# Reading the binder interface on SitA, one substitution at a time

The patch of SitA covered by this binder is a proline-rich loop that runs into the start of a helix, bordered by an arginine and a histidine on a neighbouring helix. It offers greasy proline faces, exposed backbone and a positively charged edge. The target is the bacterial manganese ABC transporter substrate-binding protein SitA, and the binder is a 78-residue helical minibinder. Everything said here about structure and binding was computed, not measured at the bench.

Target sequence: MLLASALALLAATPASAQEKFRVITTFTVIADMAQNVAGDAADVSSITKPGAEIHDYQPTPGDIKRAQGAQLILSNGLNLERWFARFYQHLKGVPEVVVSEGIQPMGISAGPYSGKPNPHAWMSADNALIYVDNIRDALVKYDPPHADTYRRNAEAYKEKIRQTMAPLAGQTGAAAGG

Starting binder sequence: QPLPGMSEAERQKIIADARALGNPELERLVIKMLDVPAGDFDEQAKVMGQLAALYKRHPEFKDFSDSFFDALLAAAAR

In silico complex, binder last:
Amino acid sequence: MLLASALALLAATPASAQEKFRVITTFTVIADMAQNVAGDAADVSSITKPGAEIHDYQPTPGDIKRAQGAQLILSNGLNLERWFARFYQHLKGVPEVVVSEGIQPMGISAGPYSGKPNPHAWMSADNALIYVDNIRDALVKYDPPHADTYRRNAEAYKEKIRQTMAPLAGQTGAAAGG
Amino acid sequence: QPLPGMSEAERQKIIADARALGNPELERLVIKMLDVPAGDFDEQAKVMGQLAALYKRHPEFKDFSDSFFDALLAAAAR
């Protein structure tokens, strides 16, 4: 029986009084986007650390344990995280959503991605809006009780992206040569 | 406390397979990786990086490296 000071907050019981929905992403950029959509309704973490090599990352046993504890995995796809397909084969019961779905091919004229979508698609502001929609839809699908929160947060976050489009679209982030 | 999901039989087969390749650094790093405490993420990452560098110098280890990687992740998933 819990009778703590939570009774003093009956009119405004915090949404975080229960275990939050747990999301893990394949790297930090997706995690940052997802946290903006999630707000306080979900905990978002990343398999890879900031600055880690994303293409050829070597997952550890600890990464498996953390991913197995999540309720949803968000991945970039577009052959960016080449390690993830094998990694995911070892997980059970954790759904994966590829958040680059619907990205239009970009004109990559040389290298292994010629004629294919740029794997760093989030670096375009227009593509970032597609990522946000896919993240929103994934959160709504797998955590329906917070769907209205995710929809509101996604709209607010997309407006922020639109307001800062040119500087964000011009950044060459941590990509080493994709 | 190493990976609890890996049996002693599994551990010994991995070590034997590494030893059969005849590279003492490979065997040492494999044993080191198998002995890292499950919660020591920094040491796991360090040893995994050392193995990756070794694999780049030894493409003949590819089948072993794939098998070891899968065994580590499968054990951690249990």

In the starting model, the binder's L3, M33, Q44, L72, L73 and A76 all touched the target's P61. Its F41 sat on G62, and Q44's side chain hydrogen-bonded to the backbone of G62. On binder helix 4, D66 and D70 formed salt bridges with the target's R86, and F69 lay against P59 and R86. Each variant below was built on the working design of the moment and replaced it only if it scored better.

## Helix 3 over G62, helix 4 beside R86 and H90

The first variant combined Q44W and A74P. Q44 on helix 3 packed against the target's P61 and bonded to the backbone of G62, while A74 on helix 4 only grazed H90. Predicted binding was far weaker, and the working design stayed as it was. The model gave no reliable placement for the variant, so its new contacts can't be read. Proline is a poor fit inside a helix, so A74P may have disturbed helix 4 itself.

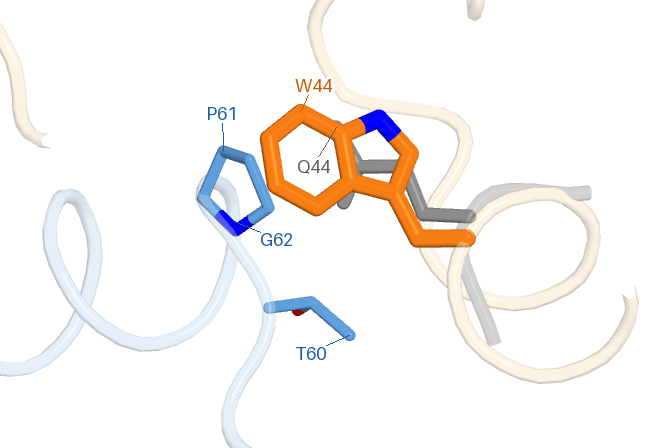
Close-up of Q44W laid onto the earlier design's pose, with the old side chain in gray, the new one in orange and the target's T60, P61 and G62 in blue. These views use one predicted model apiece and draw its polar contacts as dashes; only those that persist from model to model count as bonds in the text.

Next came F41P, D66N and D70E together. F41 packed on the target's G62. D66 held R86 through a salt bridge and a hydrogen bond from its own backbone, and D70 paired with R86 while hydrogen-bonding to H90. This variant was inferior by the score and was dropped. Again no trustworthy pose emerged. F41P put a proline into helix 3, a likely source of trouble, though the three changes can't be separated.

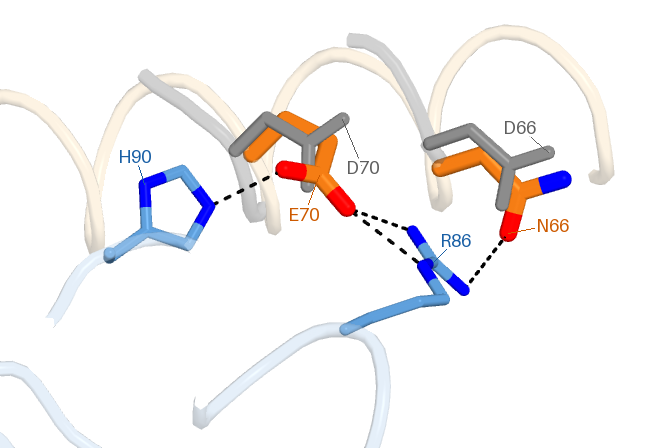
Close-up of D66N and D70E beside the target's R86 and H90.

Another variant carried L3Y, D70Q and L73F. L3, in the binder's N-terminal loop, rested on the target's P61; D70 had the R86 and H90 contacts just described; L73 filled a pocket lined by P59, I64, F87 and H90. Predicted affinity fell sharply, so none of the three was kept. The interface could not be modelled with confidence. One plausible cost is that glutamine has no charge to offer R86.

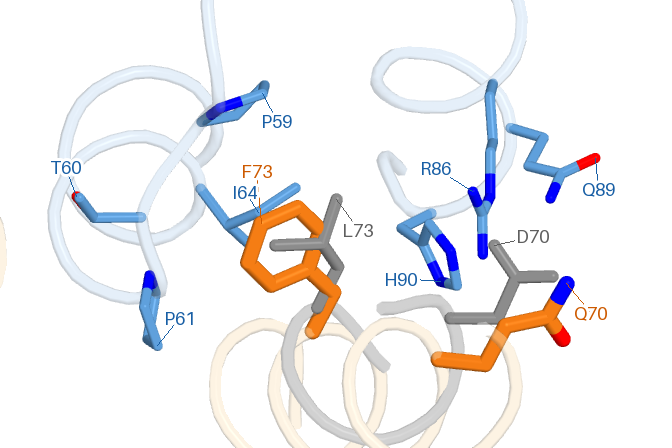
Close-up of D70Q and L73F with the target's P59, T60, P61, I64, R86, Q89 and H90.

## Position 41 and the ground around P61

F41Y was then paired with A77S. F41 still packed on the target's G62, and A77, near the end of helix 4, had only light contact with I64, Q68 and H90. Predicted binding was stronger, and both substitutions were carried forward. Y41 stayed on G62, S77 remained marginal, and L73 gained contact with the target's T60. Tyrosine keeps the aromatic ring and adds a polar hydroxyl, which may suit this mixed surface better, but the contacts alone don't settle it.

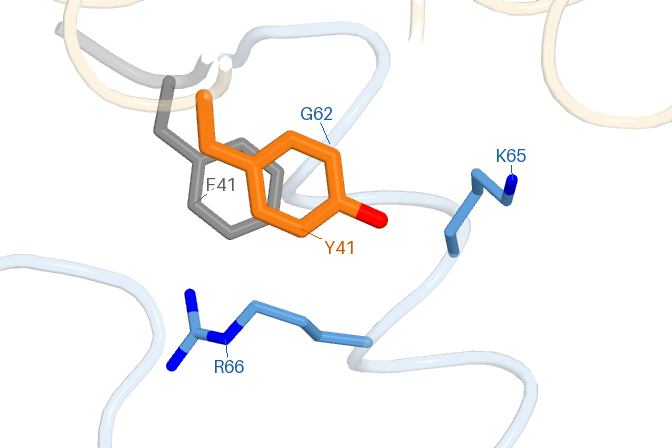
Close-up of F41Y near the target's G62, K65 and R66.

On this new working design, L3F, A45S and D70E were combined. L3 touched the target's P61, A45 brushed T60, and D70 was salt-bridged to R86. The result was a large drop in predicted affinity, and the working design was retained. Yet F3 still covered P61, and E70 kept the salt bridge and also hydrogen-bonded to H90. What disappeared was L73's contact with T60 and F87. That may reflect a small shift in packing, but the contacts don't really explain so large a loss.

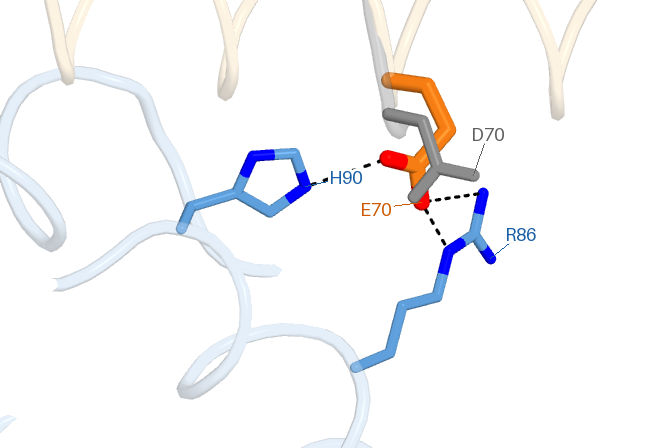
Close-up of D70E with the target's R86 and H90.

The variant with Y41F, A74Q and A76M returned position 41 to phenylalanine and enlarged two small residues on helix 4. Y41 sat on the target's G62, A74 skimmed H90, and A76 nestled against P61 and I64. By the score it was far inferior, and it was set aside. With no dependable pose, there are no new contacts to interpret; crowding from the two larger side chains is one possibility.

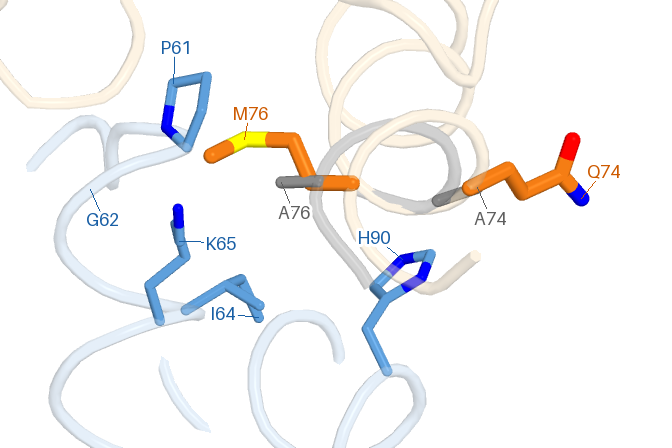
Close-up of A74Q and A76M laid onto the earlier design's pose, with the target's P61, G62, I64, K65 and H90.

A76M appeared again, this time with A45R. A45 lay close to the target's T60, and A76 had its usual place on P61 and I64. The pair was expected to hurt binding, and the working design did not change. M76 kept both contacts and added K65, while L73 lost P59 and T60. R45 landed near K49 and R66, both positively charged like itself, so repulsion probably contributed.

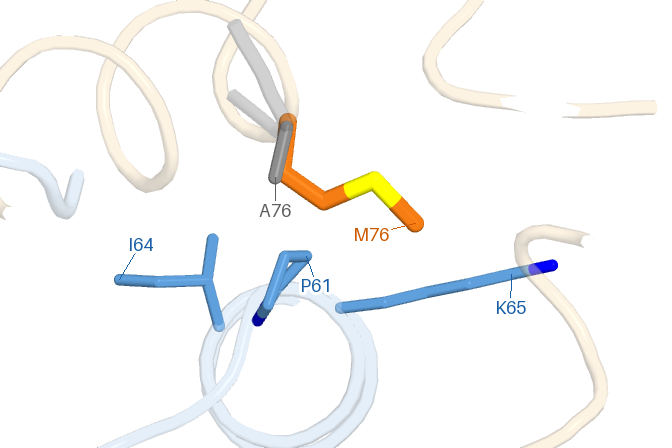
Close-up of A76M against the target's P61, I64 and K65.

## The stretch from Q58 to G62

M33K, Q44E and A52M were tried together. M33 on helix 2 packed on the target's P61. Q44 touched T60 and P61 and bonded to the backbone of G62, and A52 sat against Q58. Predicted binding was much weaker, and the variant was discarded. No pose was solid enough to show what replaced those contacts. M33K would set a charged side chain where a greasy one had met proline, which is a reasonable suspect but not an isolated one.

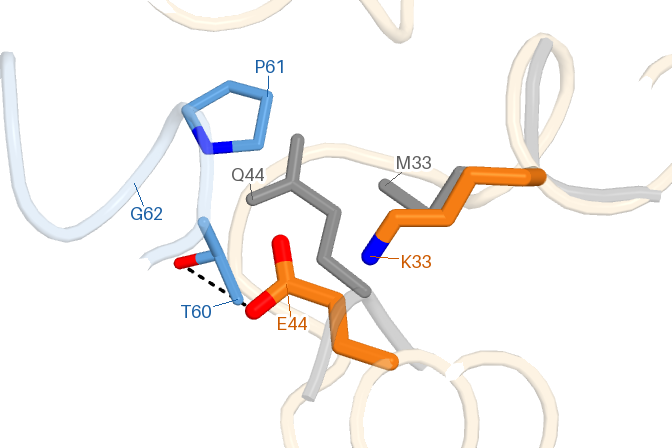
Close-up of M33K and Q44E with the target's T60, P61 and G62.

Y41F came back alongside L72E. Y41 was on the target's G62, and L72 had slight contact with P61. Predicted affinity fell, so tyrosine and leucine stayed. F41 still packed on G62 and E72 lay on P61, but L73 let go of T60. Placing a negative charge against a nonpolar proline is the likelier cost, although losing the tyrosine hydroxyl may have added to it.

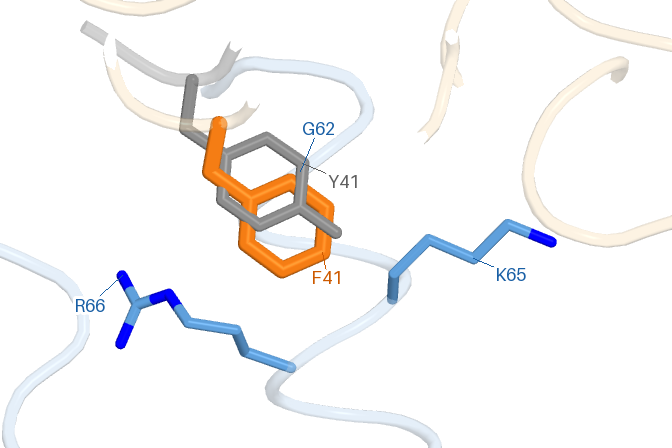
Close-up of Y41F near the target's G62, K65 and R66.

L3D and M48E each swapped a greasy side chain for an acidic one. L3 covered the target's P61, and M48 on helix 3 packed on Q58 and T60. The score put this variant far below the working design, which was left untouched. The placement was too uncertain to read. Both positions had offered nonpolar surface to the target, and a carboxylate is a poor substitute for that.

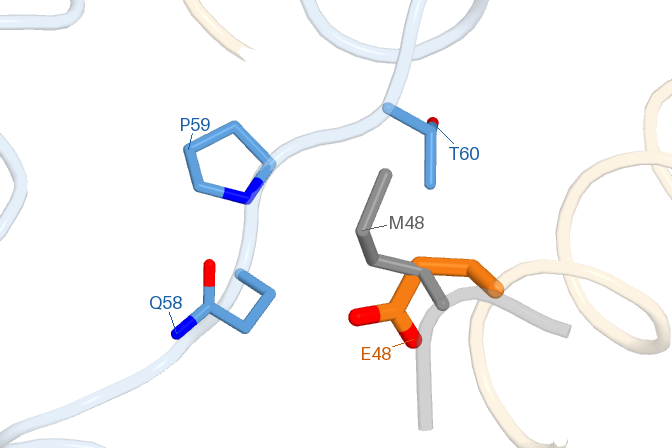
Close-up of M48E with the target's Q58, P59 and T60.

The following variant joined Q44M to L73F. Q44 packed on the target's T60 and P61 and held the backbone of G62, while L73 reached P59, T60, I64, F87 and H90. It was predicted to bind far more weakly, and neither substitution was adopted. M44 still touched T60 and P61 but gave up the hydrogen bond to G62. F73 kept most of its neighbours and gained P61, but lost F87. The missing hydrogen bond is the clearest visible cost.

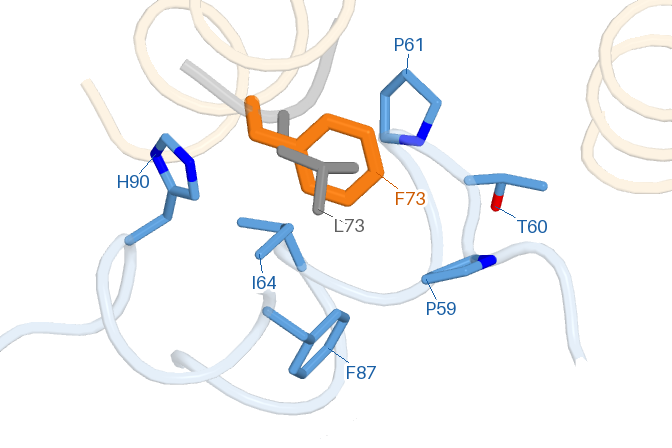
Close-up of L73F with the target's P59, T60, P61, I64, F87 and H90.

## Between T60, Q58 and H90

Q44D was combined with F69H. Q44 had the contacts above, and F69 on helix 4 packed on the target's P59 and R86. This variant was superior by the score and became the working design. D44 hydrogen-bonded to T60 and kept the bond to the backbone of G62, though it no longer touched P61. H69 moved over to Q58. Meanwhile D66 lost its salt bridge with R86, so the gain came despite a visible loss. The extra polar contact at T60 may have helped.

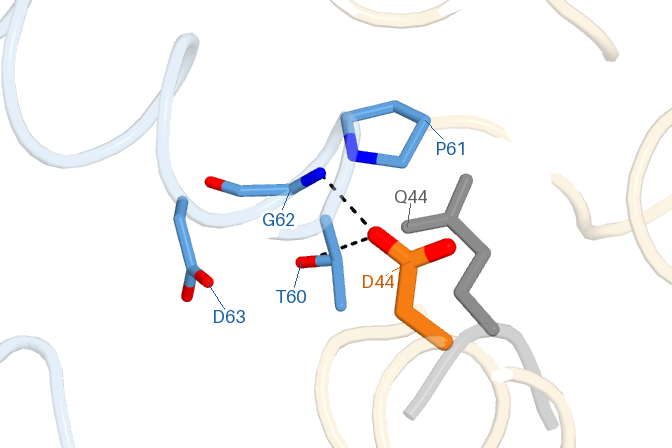
Close-up of Q44D with the target's T60, P61, G62 and D63.

Then D44Q, A53K and L73Y were introduced. D44 bonded to the target's T60 and the backbone of G62, A53 had no steady target contact, and L73 packed on P59, T60, I64 and H90. Predicted binding improved again, and all three were carried forward. Q44 regained P61 and kept its bond to G62, K53 still touched nothing steadily, and D66 recovered its salt bridge with R86. Y73 stayed on P59, I64 and H90 and gained a hydrogen bond to the backbone of P59. That polar reach, which phenylalanine lacks, is a plausible part of the gain.

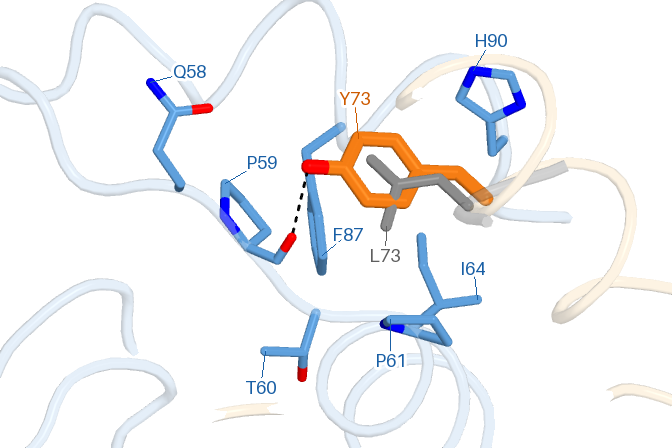
Close-up of L73Y with the target's Q58, P59, T60, P61, I64, F87 and H90.

D42Y, D66Y and Y73W made up another variant. D42 came near the target's K49, D66 was salt-bridged to R86, and Y73 had the contacts just listed. Predicted affinity dropped, and the working design was kept. W73 retained the hydrogen bond to P59 and even added contact with R86 and F87, so the loss doesn't trace to missing contact there. Y66 still packed on R86 but could not form a salt bridge, a probable cost.

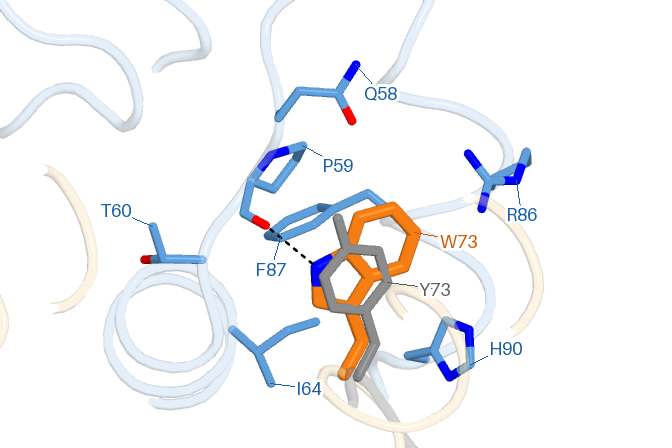
Close-up of Y73W with the target's Q58, P59, T60, I64, R86, F87 and H90.

L3F, D70H and L72I were also tested as a set. L3 and L72 both packed on the target's P61, and D70 was salt-bridged to R86 and hydrogen-bonded to H90. The set was expected to hurt binding badly, and it was rejected. F3 and I72 remained on P61, but H70 touched only H90. Losing the negative charge opposite R86 is the most visible change.

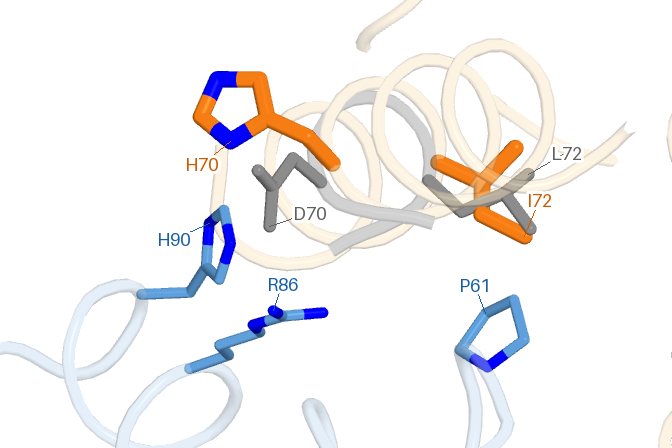
Close-up of D70H and L72I with the target's P61, R86 and H90.

## The overall best design

The best design was the one that brought in L73Y. It differs from the start by F41Y, A53K, F69H, L73Y and A77S, and its predicted binding is far stronger than the starting design's.

Best binder sequence: QPLPGMSEAERQKIIADARALGNPELERLVIKMLDVPAGDYDEQAKVMGQLAKLYKRHPEFKDFSDSFHDALYAAASR

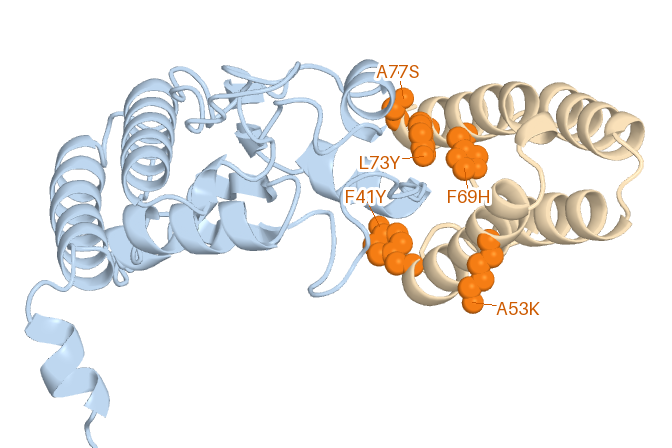
The whole complex, with the target in pale blue, the binder in pale orange and the side chains that differ from the start shown as orange spheres.

## What this target wants from a binder

The predictions favor nonpolar side chains over the target's P61. Leucine at binder positions 3 and 72 and alanine at 76 outlasted every replacement tried, always in combination with other changes. M48, over Q58 and T60, likewise outlasted its one acidic replacement.

Position 44 favors a polar side chain that can bond to the backbone of G62. Glutamine and aspartate both appeared in improved designs, while tryptophan, methionine and glutamate appeared only in losing ones. Position 73 favors tyrosine, an aromatic ring with a polar end: phenylalanine lost twice, and the bulkier tryptophan also lost. Tyrosine is favored at 41 and histidine at 69, though each arrived with a partner.

Facing R86 and H90, aspartate at 70 is the safest choice. Glutamate, glutamine and histidine there all came in losing sets, even when glutamate kept the salt bridge. Aspartate at 66 looks useful too, but one design improved without its salt bridge.

What to avoid, on this evidence, is acid or lysine in place of the greasy contacts, added positive charge near K49 and R66, and proline within the helices.